# Reshaping an antibody Fv against a fungal NTPase-associated protein

The target is the NACHT-NTPase and P-loop NTPases N-terminal domain-containing protein of Xylaria bambusicola, possibly a single domain of it: MEGFAALGVVVNVAQVLEYGFKLLQKSGNLRDVGVLDPDLDNDARRVRTLAASLSTQALPTSHEGLQNLALQCVEVSAELIEELDALRVTDPKSKRQRVMAIWKSERRKKHIDTLEKRLNSYKTQLNLHLSSLSR

The starting antibody Fv: VH: QVQLQQSGAELVKPGASVKLSCKASGYFDPFKSMNWVRQRPEQGLEWIGWIQAGYDARQYNEKFKGKATLTTDTSSSTAYMQLSRLTSEDSAVYFCARSEGDFALAYWGQGTLVTVSA VL: DIVMTQSPATLSVTPGDRVSLSCRASQSISVFLHWYQQKSHESPRLLIKYASYLLSGIPSRFSGSGSGSDFTLSINSVEPEDVGVYYCQNGDEYPITFGAGTKLELK

Structure prediction before any mutation:
């Protein structure tokens, strides 16, 4: 039945969104952006992969919105990965590099807030889609 | 929506350097990377590298390290690529392109032709 | 580096034909594969991202499929305006690489 398959994807998308929020919170709490956290990068890549696998699941065209939502989660994960790559500091003990890292950390927090707002929007869209599945 | 306007064609001699520009108009997102891509005659597309203005960060294709240098001027929404020690192998069209994540290059400049001729 | 192998190199078609363009990655890139169209004297144009997601404004006759290392771009009824070169692109890891392209031309 189409509704059951779509509901399964909704649950999985909700999981990816929850992981995405936790990932953004972890990213926003970094105090020293001069130290790349390999667990954070791995977590972001894991979320990206999980969301991508959901975006390719076959669903009836009436549920194309769920596939688009999963794709949007992939895009947020990809942006976070690009941000982590950008924050890499080659000489974290340099005074100049530390001053730049502090400045970049404040810009990173603003960017993380923007990504969090996007995830909240996706959560709202998911809830609207769940309502439209009315069963 | 963003439009990318690139600088005009360059005719230069071997050994010279050139600096190409790519100006963004419309909405500029400093957290999206600006990529540079080379297309030599009768050849495909080669990724050169990217720059991200928000963190002043760069990543280069190893093939182009030492050849290409990427910079930005955030106040003018312009990305620059300097190509140094030019040879005839560097004659190509050079594109700037903005990524929308995972290197999906959604917005492209019109390209700048660089011709290196003795 | 991930090598992207496209086939055929050139495809001669008649309007109305259904065509398929192949792209193979030298290792799995999951669904992180993008397709571009480049018409003569133009910049490349992103058609499909993530193997199968058709961008807004791209005609519905274009579709993409595949995951892992084997991908296909399909045009279900070719039109004369589709003439050009089609490139696939690795979007999964550095360095970013493109296939050599498939030239679509009219008979």
């Amino acid at each position: 039945m189409e509704g059951f398959a779509a509901l399964g994807v909704v649950v999985n998308v909700a999981q990816v969104l929850e992981y995405g929020f936790k990932l953004l919170q972890k990213s926003g709490n970094l105090r020293d952006v001069g130290v790349l956290d390999p667990d954070l990068d791995n977590d972001a890549r894991r979320v990206r992969t999980l969301a991508a696998s959901l975006s390719t699941q076959a669903l009836p065209t009436s549920h194309e919105g769920l596939q688009n939502l999963a794709l949007q989660c992939v895009e947020v994960s990809a942006e976070l990965i690009e941000e982590l790559d950008a924050l890499r500091v080659t000489d974290p003990k340099s005074k100049r590099q530390r001053v730049m890292a502090i400045w970049k950390s404040e810009r990173r927090k603003k960017h993380i807030d923007t990504l969090e707002k996007r995830l909240n929007s996706y959560k709202t869209q998911l809830n609207l889609h769940l309502s439209s599945l009315s069963r | 929506q963003v439009q990318l306007q690139q600088s005009g064609a360059e005719l230069v001699k071997p050994g010279a350097s050139v600096k190409l520009s790519c100006k963004a108009s419309g909405y500029f997102d400093p957290f999206k990377s600006m990529n540079w891509v080379r297309q030599r005659p009768e050849q495909g597309l080669e990724w050169i590298g990217w720059i991200q203005a928000g963190y002043d960060a760069r990543q280069y294709n190893e093939k182009f390290k030492g050849k290409a240098t990427l910079t930005t001027d955030t106040s003018s929404s312009t990305a620059y690529m300097q190509l140094s020690r030019l040879t005839s192998e560097d004659s190509a069209v050079y594109f700037c392109a903005r990524s929308e994540g995972d290197f999906a290059l959604a917005y492209w400049g019109q390209g700048t032709l660089v011709t290196v001729s003795a | 580096d991930i090598v992207m192998t496209q086939s055929p190199a050139t495809l001669s078609v008649t309007p109305g034909d259904r065509v398929s363009l192949s792209c193979r990655a030298s290792q799995s890139i999951s669904v992180f594969l993008h397709w571009y169209q480049q018409k003569s004297h133009e910049s490349p144009r992103l058609l499909i991202k993530y193997a199968s997601y058709l961008l807004s404004g791209i005609p519905s006759r274009f579709s993409g499929s595949g995951s892992g290392s084997d991908f296909t771009l399909s045009i279900n009824s070719v039109e004369p305006e589709d003439v050009g070169v089609y490139y696939c692109q690795n979007g999964d890891e550095y360095p970013i690489t493109f296939g050599a392209g498939t030239k679509l031309e009219l008979k």

The site is mostly helical. It includes basic residues such as target Arg45 and Arg48, an acidic stretch from Glu75 to Asp85, and nonpolar residues such as Ala52, Leu87 and Ile102. Numbering runs sequentially along each chain, rather than following an antibody scheme.

All structures and binding effects here are computed, and none has been tested experimentally. Each step is built on and compared with the parent sequence, the best design up to that point. The starting Fv has no reliable placement on the target, so its contacts cannot be assigned.

## Aromatic and charged residues of both chains

Step 1 combines heavy-chain Phe31Arg in CDR-H1 with light-chain Lys49Pro/Asp92Glu, in the framework and CDR-L3. Following these swaps, predicted binding is reduced, and they are dropped. The variant's placement is also uncertain, so contacts offer no explanation. Proline can strain a framework, but its effect is not isolated here.

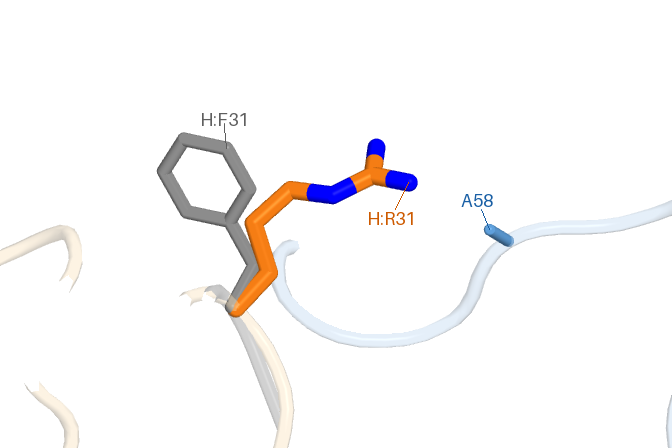
Heavy-chain Phe31Arg with target Ala58, the old binder laid onto the new pose; in close-ups the old side chain is gray, the new one orange and the target's residues blue. Here and below, any dashes link polar atoms that lie close in one sampled model; the text follows the consensus of the predictions, so the two can differ.

Step 2 is heavy-chain Tyr55Asn, in CDR-H2. The variant is predicted to be affinity-lowering and is set aside. Neither version docks convincingly, although a small amide clearly offers less packing surface than an aromatic ring.

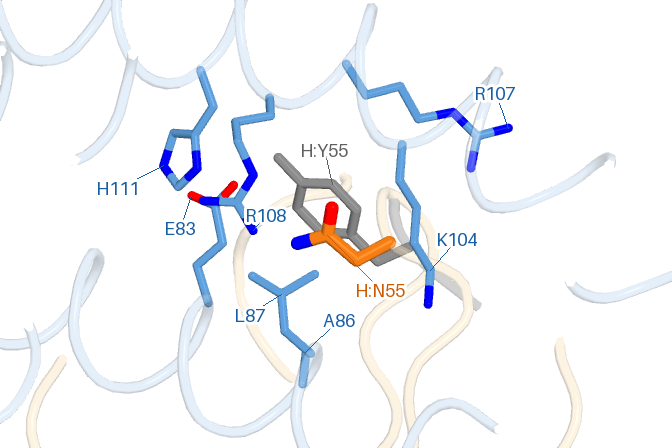
Heavy-chain Tyr55Asn with target Glu83, Ala86, Leu87 and Arg108.

Step 3 joins heavy-chain Phe31Gly/Ser33Met in CDR-H1 to light-chain Tyr50Ile in CDR-L2. For this variant, the modeled interface binds worse, and the parent sequence stays. Two rings are removed at once, but without a dependable pose the cause is unresolved.

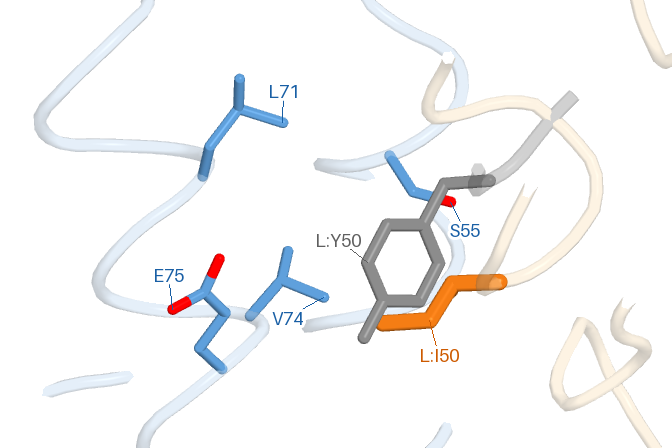
Light-chain Tyr50Ile with target Ser55, Leu71, Val74 and Glu75.

Step 4 is heavy-chain Tyr55Gln. The variant is expected to behave as a compromised binder and is discarded. Its pose is again uncertain. Glutamine reaches farther than asparagine, so length alone apparently does not replace tyrosine.

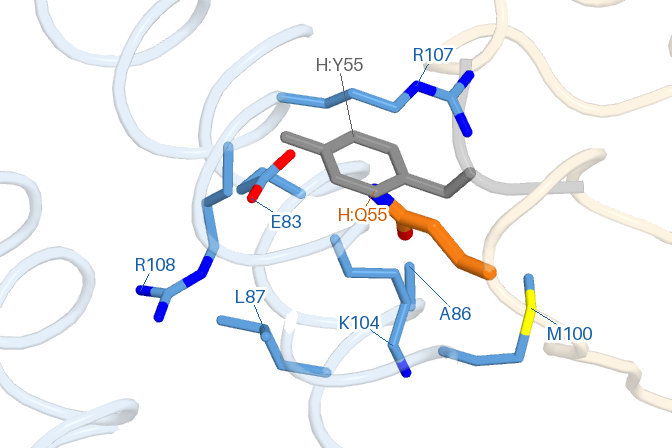
Heavy-chain Tyr55Gln with target Glu83, Ala86, Leu87 and Arg108.

Step 5 combines heavy-chain Phe31His with light-chain Phe32Glu/Tyr53Asp, in CDR-L1 and CDR-L2. Applied to this binder, the swaps are predicted to be detrimental, and none is kept. Trading aromatic surface for carboxylates may be costly, but there are no trustworthy contacts to confirm this.

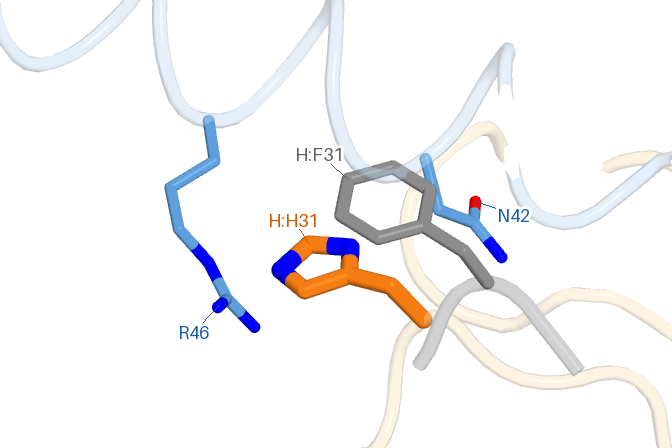
Heavy-chain Phe31His with target Asn42 and Arg46, the old binder laid onto the new pose.

Step 6 is light-chain Asp92Asn, which removes a charge while preserving shape. In this variant, the computed bond with the target is about as strong as in the parent sequence, so the aspartate stays. The model now gives a usable pose, with the asparagine hydrogen-bonded to target Arg48. A negative charge here seems dispensable at this stage.

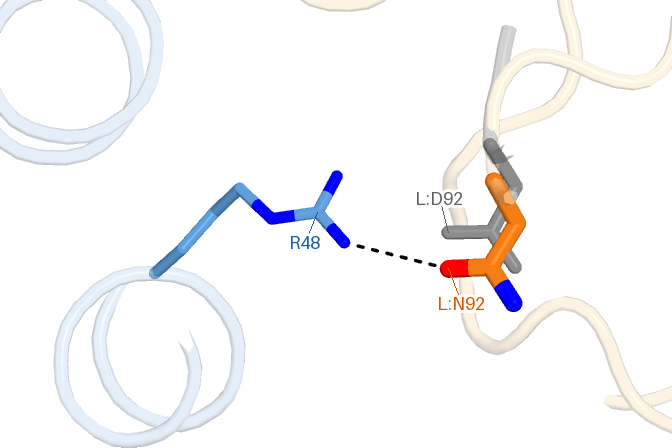
Light-chain Asp92Asn with target Arg48.

## CDR-H2 and the neighboring loops

Step 7 is heavy-chain Gly54Phe, at a CDR-H2 position with no side chain and no assignable contacts. Following Gly54Phe, predicted binding is enhanced, and the variant becomes the parent sequence. The Fv takes up a defined pose, with the ring against target Ile102 and Arg108. Arginine offers an aliphatic stem and a flat guanidinium group, so both residues suit an aromatic partner. The added packing probably helps anchor the loop.

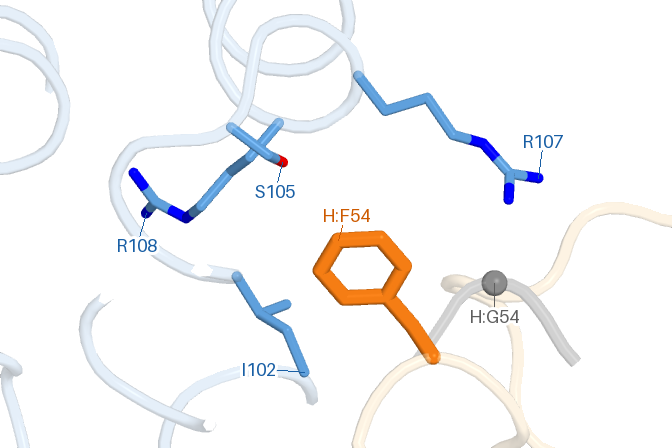
Heavy-chain Gly54Phe with target Ile102, Ser105, Arg107 and Arg108.

Step 8 is heavy-chain Tyr55Ser. In the parent sequence, the tyrosine hydrogen-bonds to target Glu83 and Arg108 and packs against Glu83, Ala86, Leu87 and Ile102. The variant is predicted to be strongly affinity-lowering and is rejected. The model can no longer place the Fv reliably. Serine keeps a hydroxyl but lacks the ring that positions it and covers the nonpolar patch. The asparagine and glutamine results also fit a need for that ring.

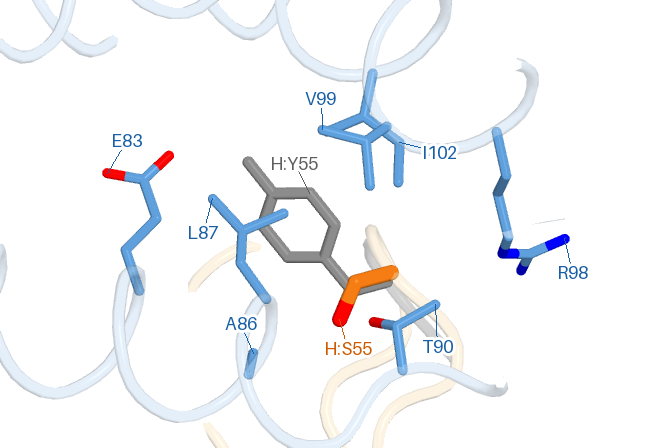
Heavy-chain Tyr55Ser with target Glu83, Ala86, Leu87 and Ile102.

Step 9 is heavy-chain Asp102Pro, in CDR-H3. The aspartate forms a salt bridge with target Arg48 and rests against Ala78. For the Asp102Pro variant, the modeled interface binds much as before, and the swap is not adopted. Proline contacts target Ala78, Ile81 and Glu82. Meanwhile, light-chain Tyr53 gains contact with target Val74, and light-chain Tyr50 loses target Leu71. The new packing may offset the missing salt bridge.

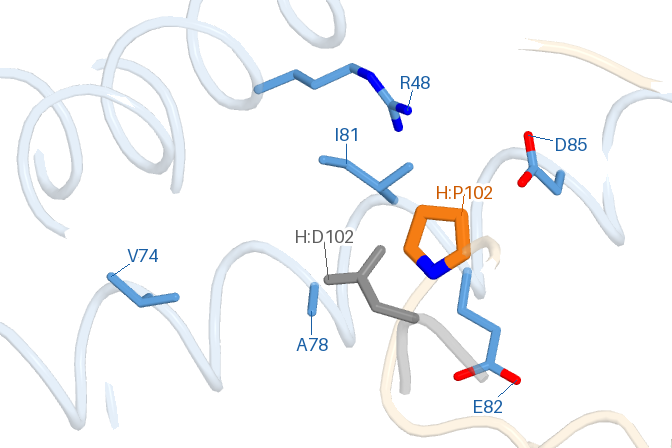
Heavy-chain Asp102Pro with target Arg48, Ala78, Ile81 and Glu82.

Step 10 combines heavy-chain Tyr55Met/Ala57Ser with light-chain Gly91Glu in CDR-L3. The tyrosine holds the contacts described above, the alanine lies against target Ala86, and the glycine grazes target Arg48. The variant is expected to behave as a severely compromised binder and is dropped. No dependable pose remains. Methionine lacks tyrosine's ring and hydroxyl, which is a likely cause, although a more polar heavy-chain position 57 or a bulkier light-chain position 91 could contribute.

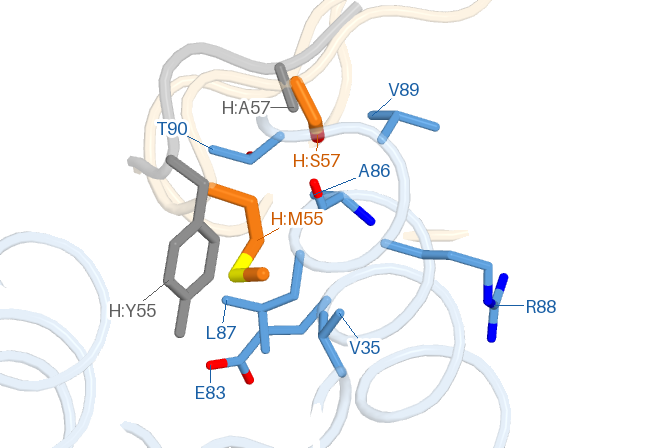
Heavy-chain Tyr55Met/Ala57Ser with target Glu83, Ala86, Leu87 and Val89, the variant laid onto the earlier design's pose.

## CDR-H3, CDR-L1 and their surroundings

Step 11 joins heavy-chain Ser99Leu/Phe103Tyr in CDR-H3 to light-chain Ser30Phe in CDR-L1. Heavy-chain Ser99 only brushes target Glu82, heavy-chain Phe103 has no persistent contact, and light-chain Ser30 just reaches target Ala52. Applied to this binder, the swaps are predicted to be beneficial, and all three enter the parent sequence.

The leucine packs against target Glu82, the tyrosine hydrogen-bonds to target Arg45, and the phenylalanine covers target Thr49, Ala52 and Ser53. Heavy-chain Phe54 shifts from target Ile102 and Arg108 to Lys104 and Arg107, adding a backbone hydrogen bond with Lys104. Heavy-chain Tyr55 also leaves target Ile102. Larger side chains seem to close gaps at the interface, though their individual shares are unknown.

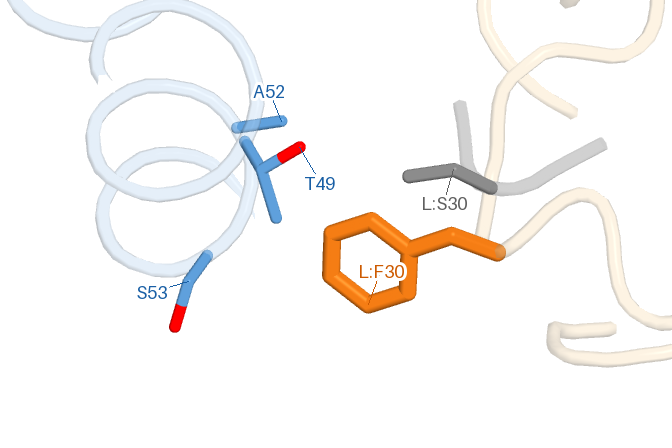
Light-chain Ser30Phe with target Thr49, Ala52 and Ser53.

Step 12 is heavy-chain Gln52Thr/Tyr55Ile/Asp102Gly. The glutamine, in CDR-H2, lies against target Ala86. The tyrosine hydrogen-bonds to target Glu83 and packs against it, Ala86 and Leu87. The aspartate pairs with target Arg48 and touches Ala78, but sits near the like-charged Glu75. In this variant, the computed bond is weaker than in the parent sequence, which is retained.

Isoleucine contacts target Ala86, Leu87 and Ile102 but cannot hydrogen-bond to Glu83. Threonine and glycine make only glancing contacts, and heavy-chain Phe54 loses target Lys104 and Arg107. Nonpolar bulk may be an incomplete substitute for tyrosine, but the other swaps cloud that inference.

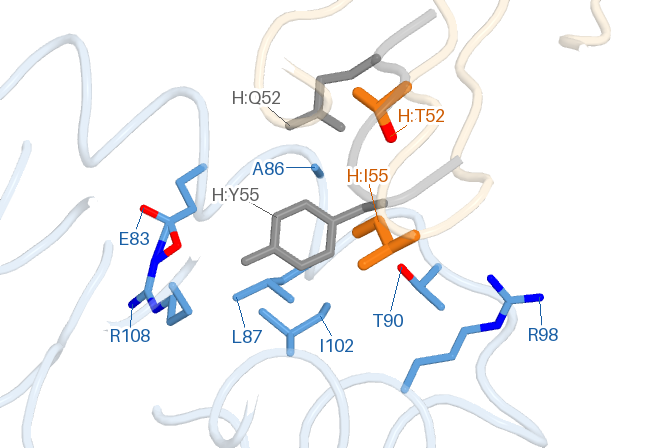
Heavy-chain Gln52Thr/Tyr55Ile with target Glu83, Ala86, Leu87 and Ile102.

Step 13 combines heavy-chain Phe54Gly/Tyr103Leu with light-chain Phe30Ser. The three rings engage target Lys104 and Arg107, target Arg45, and the patch around target Ala52, respectively. Following these swaps, predicted binding is reduced, and the parent sequence stands.

Glycine scarcely reaches target Arg107, while leucine and serine have no lasting contacts. Heavy-chain Phe31 and Tyr55 pick up nearby basic target residues, but contacts with target Glu75, Ala78 and Glu83 are lost elsewhere. The result agrees with step 7, where the ring at heavy-chain position 54 is tested alone, without showing what the other two rings contribute.

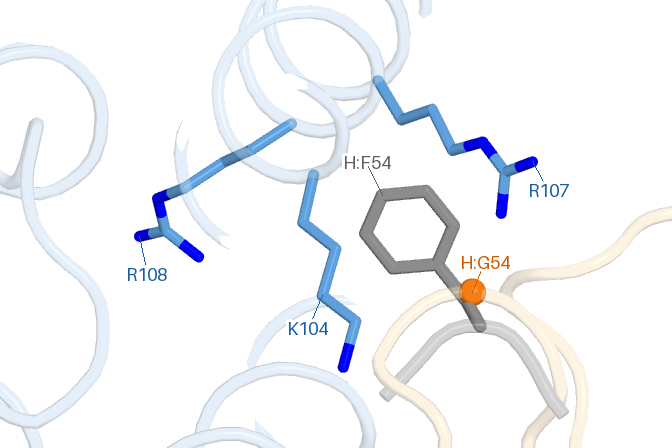
Heavy-chain Phe54Gly with target Lys104, Arg107 and Arg108.

Step 14 is light-chain Val31Ile, in CDR-L1, where the valine rests against target Thr56. The variant is predicted to be affinity-enhancing and becomes the parent sequence. Isoleucine keeps that contact and reaches target Ala52, probably filling a small gap along the helix with its extra carbon. Heavy-chain Tyr55 also gains target Val33. The improvement comes even though light-chain Phe30 leaves target Thr49, and both heavy-chain Tyr103 and the light-chain Asp92 backbone lose hydrogen bonds to target Arg45.

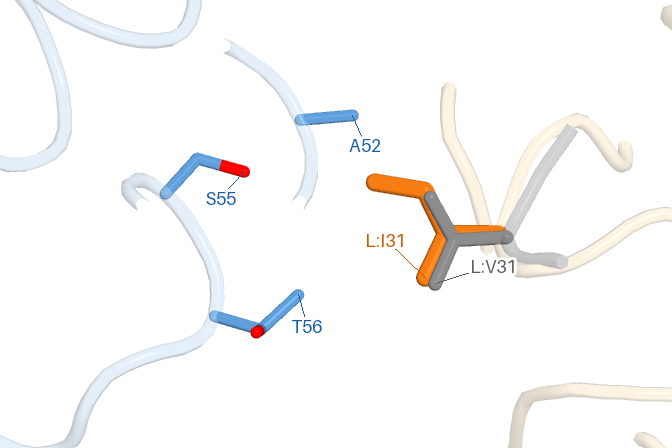
Light-chain Val31Ile with target Ala52, Ser55 and Thr56.

Step 15 is heavy-chain Glu100Ala/Asp102Asn/Ala104Arg, all in CDR-H3. The glutamate grazes target Glu75, the aspartate pairs with target Arg48 and touches Ala78, and the alanine has no regular partner. For this variant, the modeled interface binds better, and all three swaps are carried forward.

The new alanine stays clear of the target, the asparagine hydrogen-bonds to target Arg48, and the arginine replaces light-chain Lys49 in a salt bridge with target Glu75. Heavy-chain Lys32 now pairs with target Glu82, while heavy-chain Ser33 loses its hydrogen bond there. Heavy-chain Trp50 reaches target Val89, heavy-chain Tyr103 regains target Arg45, and heavy-chain Tyr55 leaves target Val33. Together, the swaps remove two negative charges and add a positive one, which plausibly suits the acidic helix facing this loop.

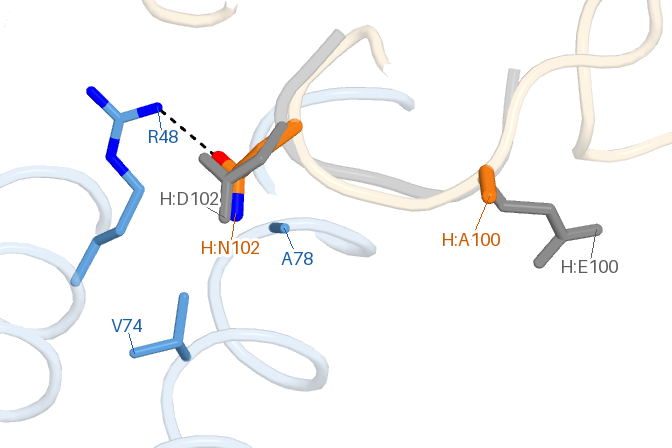
Heavy-chain Glu100Ala/Asp102Asn with target Arg48, Val74 and Ala78.

Step 16 is heavy-chain Ser33Thr, at a CDR-H1 position with no consistent target contact in the parent sequence. The variant is expected to behave as a roughly equivalent binder, so the serine stays. Threonine likewise finds no stable partner, and heavy-chain Trp50 loses contact with target Asp85. The added methyl group apparently has little to offer here.

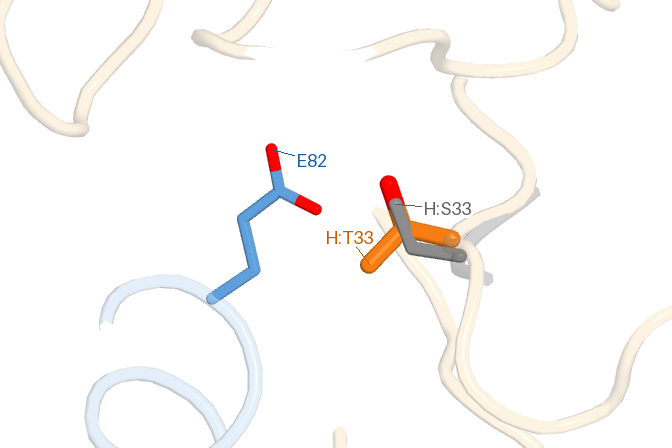
Heavy-chain Ser33Thr with target Glu82.

## What the target asks of a binder

The best design comes from step 15. It carries heavy-chain Gly54Phe/Ser99Leu/Glu100Ala/Asp102Asn/Phe103Tyr/Ala104Arg and light-chain Ser30Phe/Val31Ile. Its interface is modeled with confidence, and its predicted binding is far better than that of the starting Fv.

Its sequence: VH: QVQLQQSGAELVKPGASVKLSCKASGYFDPFKSMNWVRQRPEQGLEWIGWIQAFYDARQYNEKFKGKATLTTDTSSSTAYMQLSRLTSEDSAVYFCARLAGNYRLAYWGQGTLVTVSA VL: DIVMTQSPATLSVTPGDRVSLSCRASQSIFIFLHWYQQKSHESPRLLIKYASYLLSGIPSRFSGSGSGSDFTLSINSVEPEDVGVYYCQNGDEYPITFGAGTKLELK

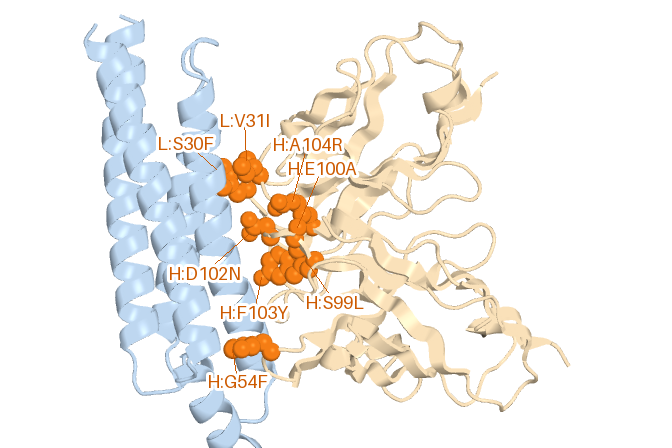
The whole final complex, with the target pale blue, the binder pale orange and the side chains that differ from the start as orange spheres.

The predictions most clearly favor two adjacent aromatic residues in CDR-H2. Heavy-chain Phe54 lies against target Ile102, Arg107 and Arg108. Heavy-chain Tyr55 covers target Ala86, Leu87 and Ile102 while hydrogen-bonding to Glu83. Every variant replacing this tyrosine is predicted to bind worse.

Along the acidic helix, the models favor positive or neutral side chains. Heavy-chain Arg104 pairs with target Glu75, heavy-chain Lys32 pairs with target Glu79 and Glu82, and heavy-chain Leu99 packs against target Glu82. Heavy-chain Tyr103 hydrogen-bonds to target Arg45 and Asp85. Heavy-chain position 102 appears not to need a charge, and target Arg48 retains a salt bridge with light-chain Asp92. The new CDR-H3 residues are supported only in combination.

Around target Ala52, the predictions favor nonpolar bulk from light-chain Phe30, Ile31 and Phe32, with isoleucine the one tested alone. Light-chain Tyr50 and Tyr53 extend the packing to target Leu71 and add hydrogen bonds to target Glu75, Ser55 and Gln67. The predictions argue against shrinking the interface's aromatic side chains, above all at heavy-chain positions 54 and 55, and more tentatively against placing acidic CDR-H3 residues near target Glu75.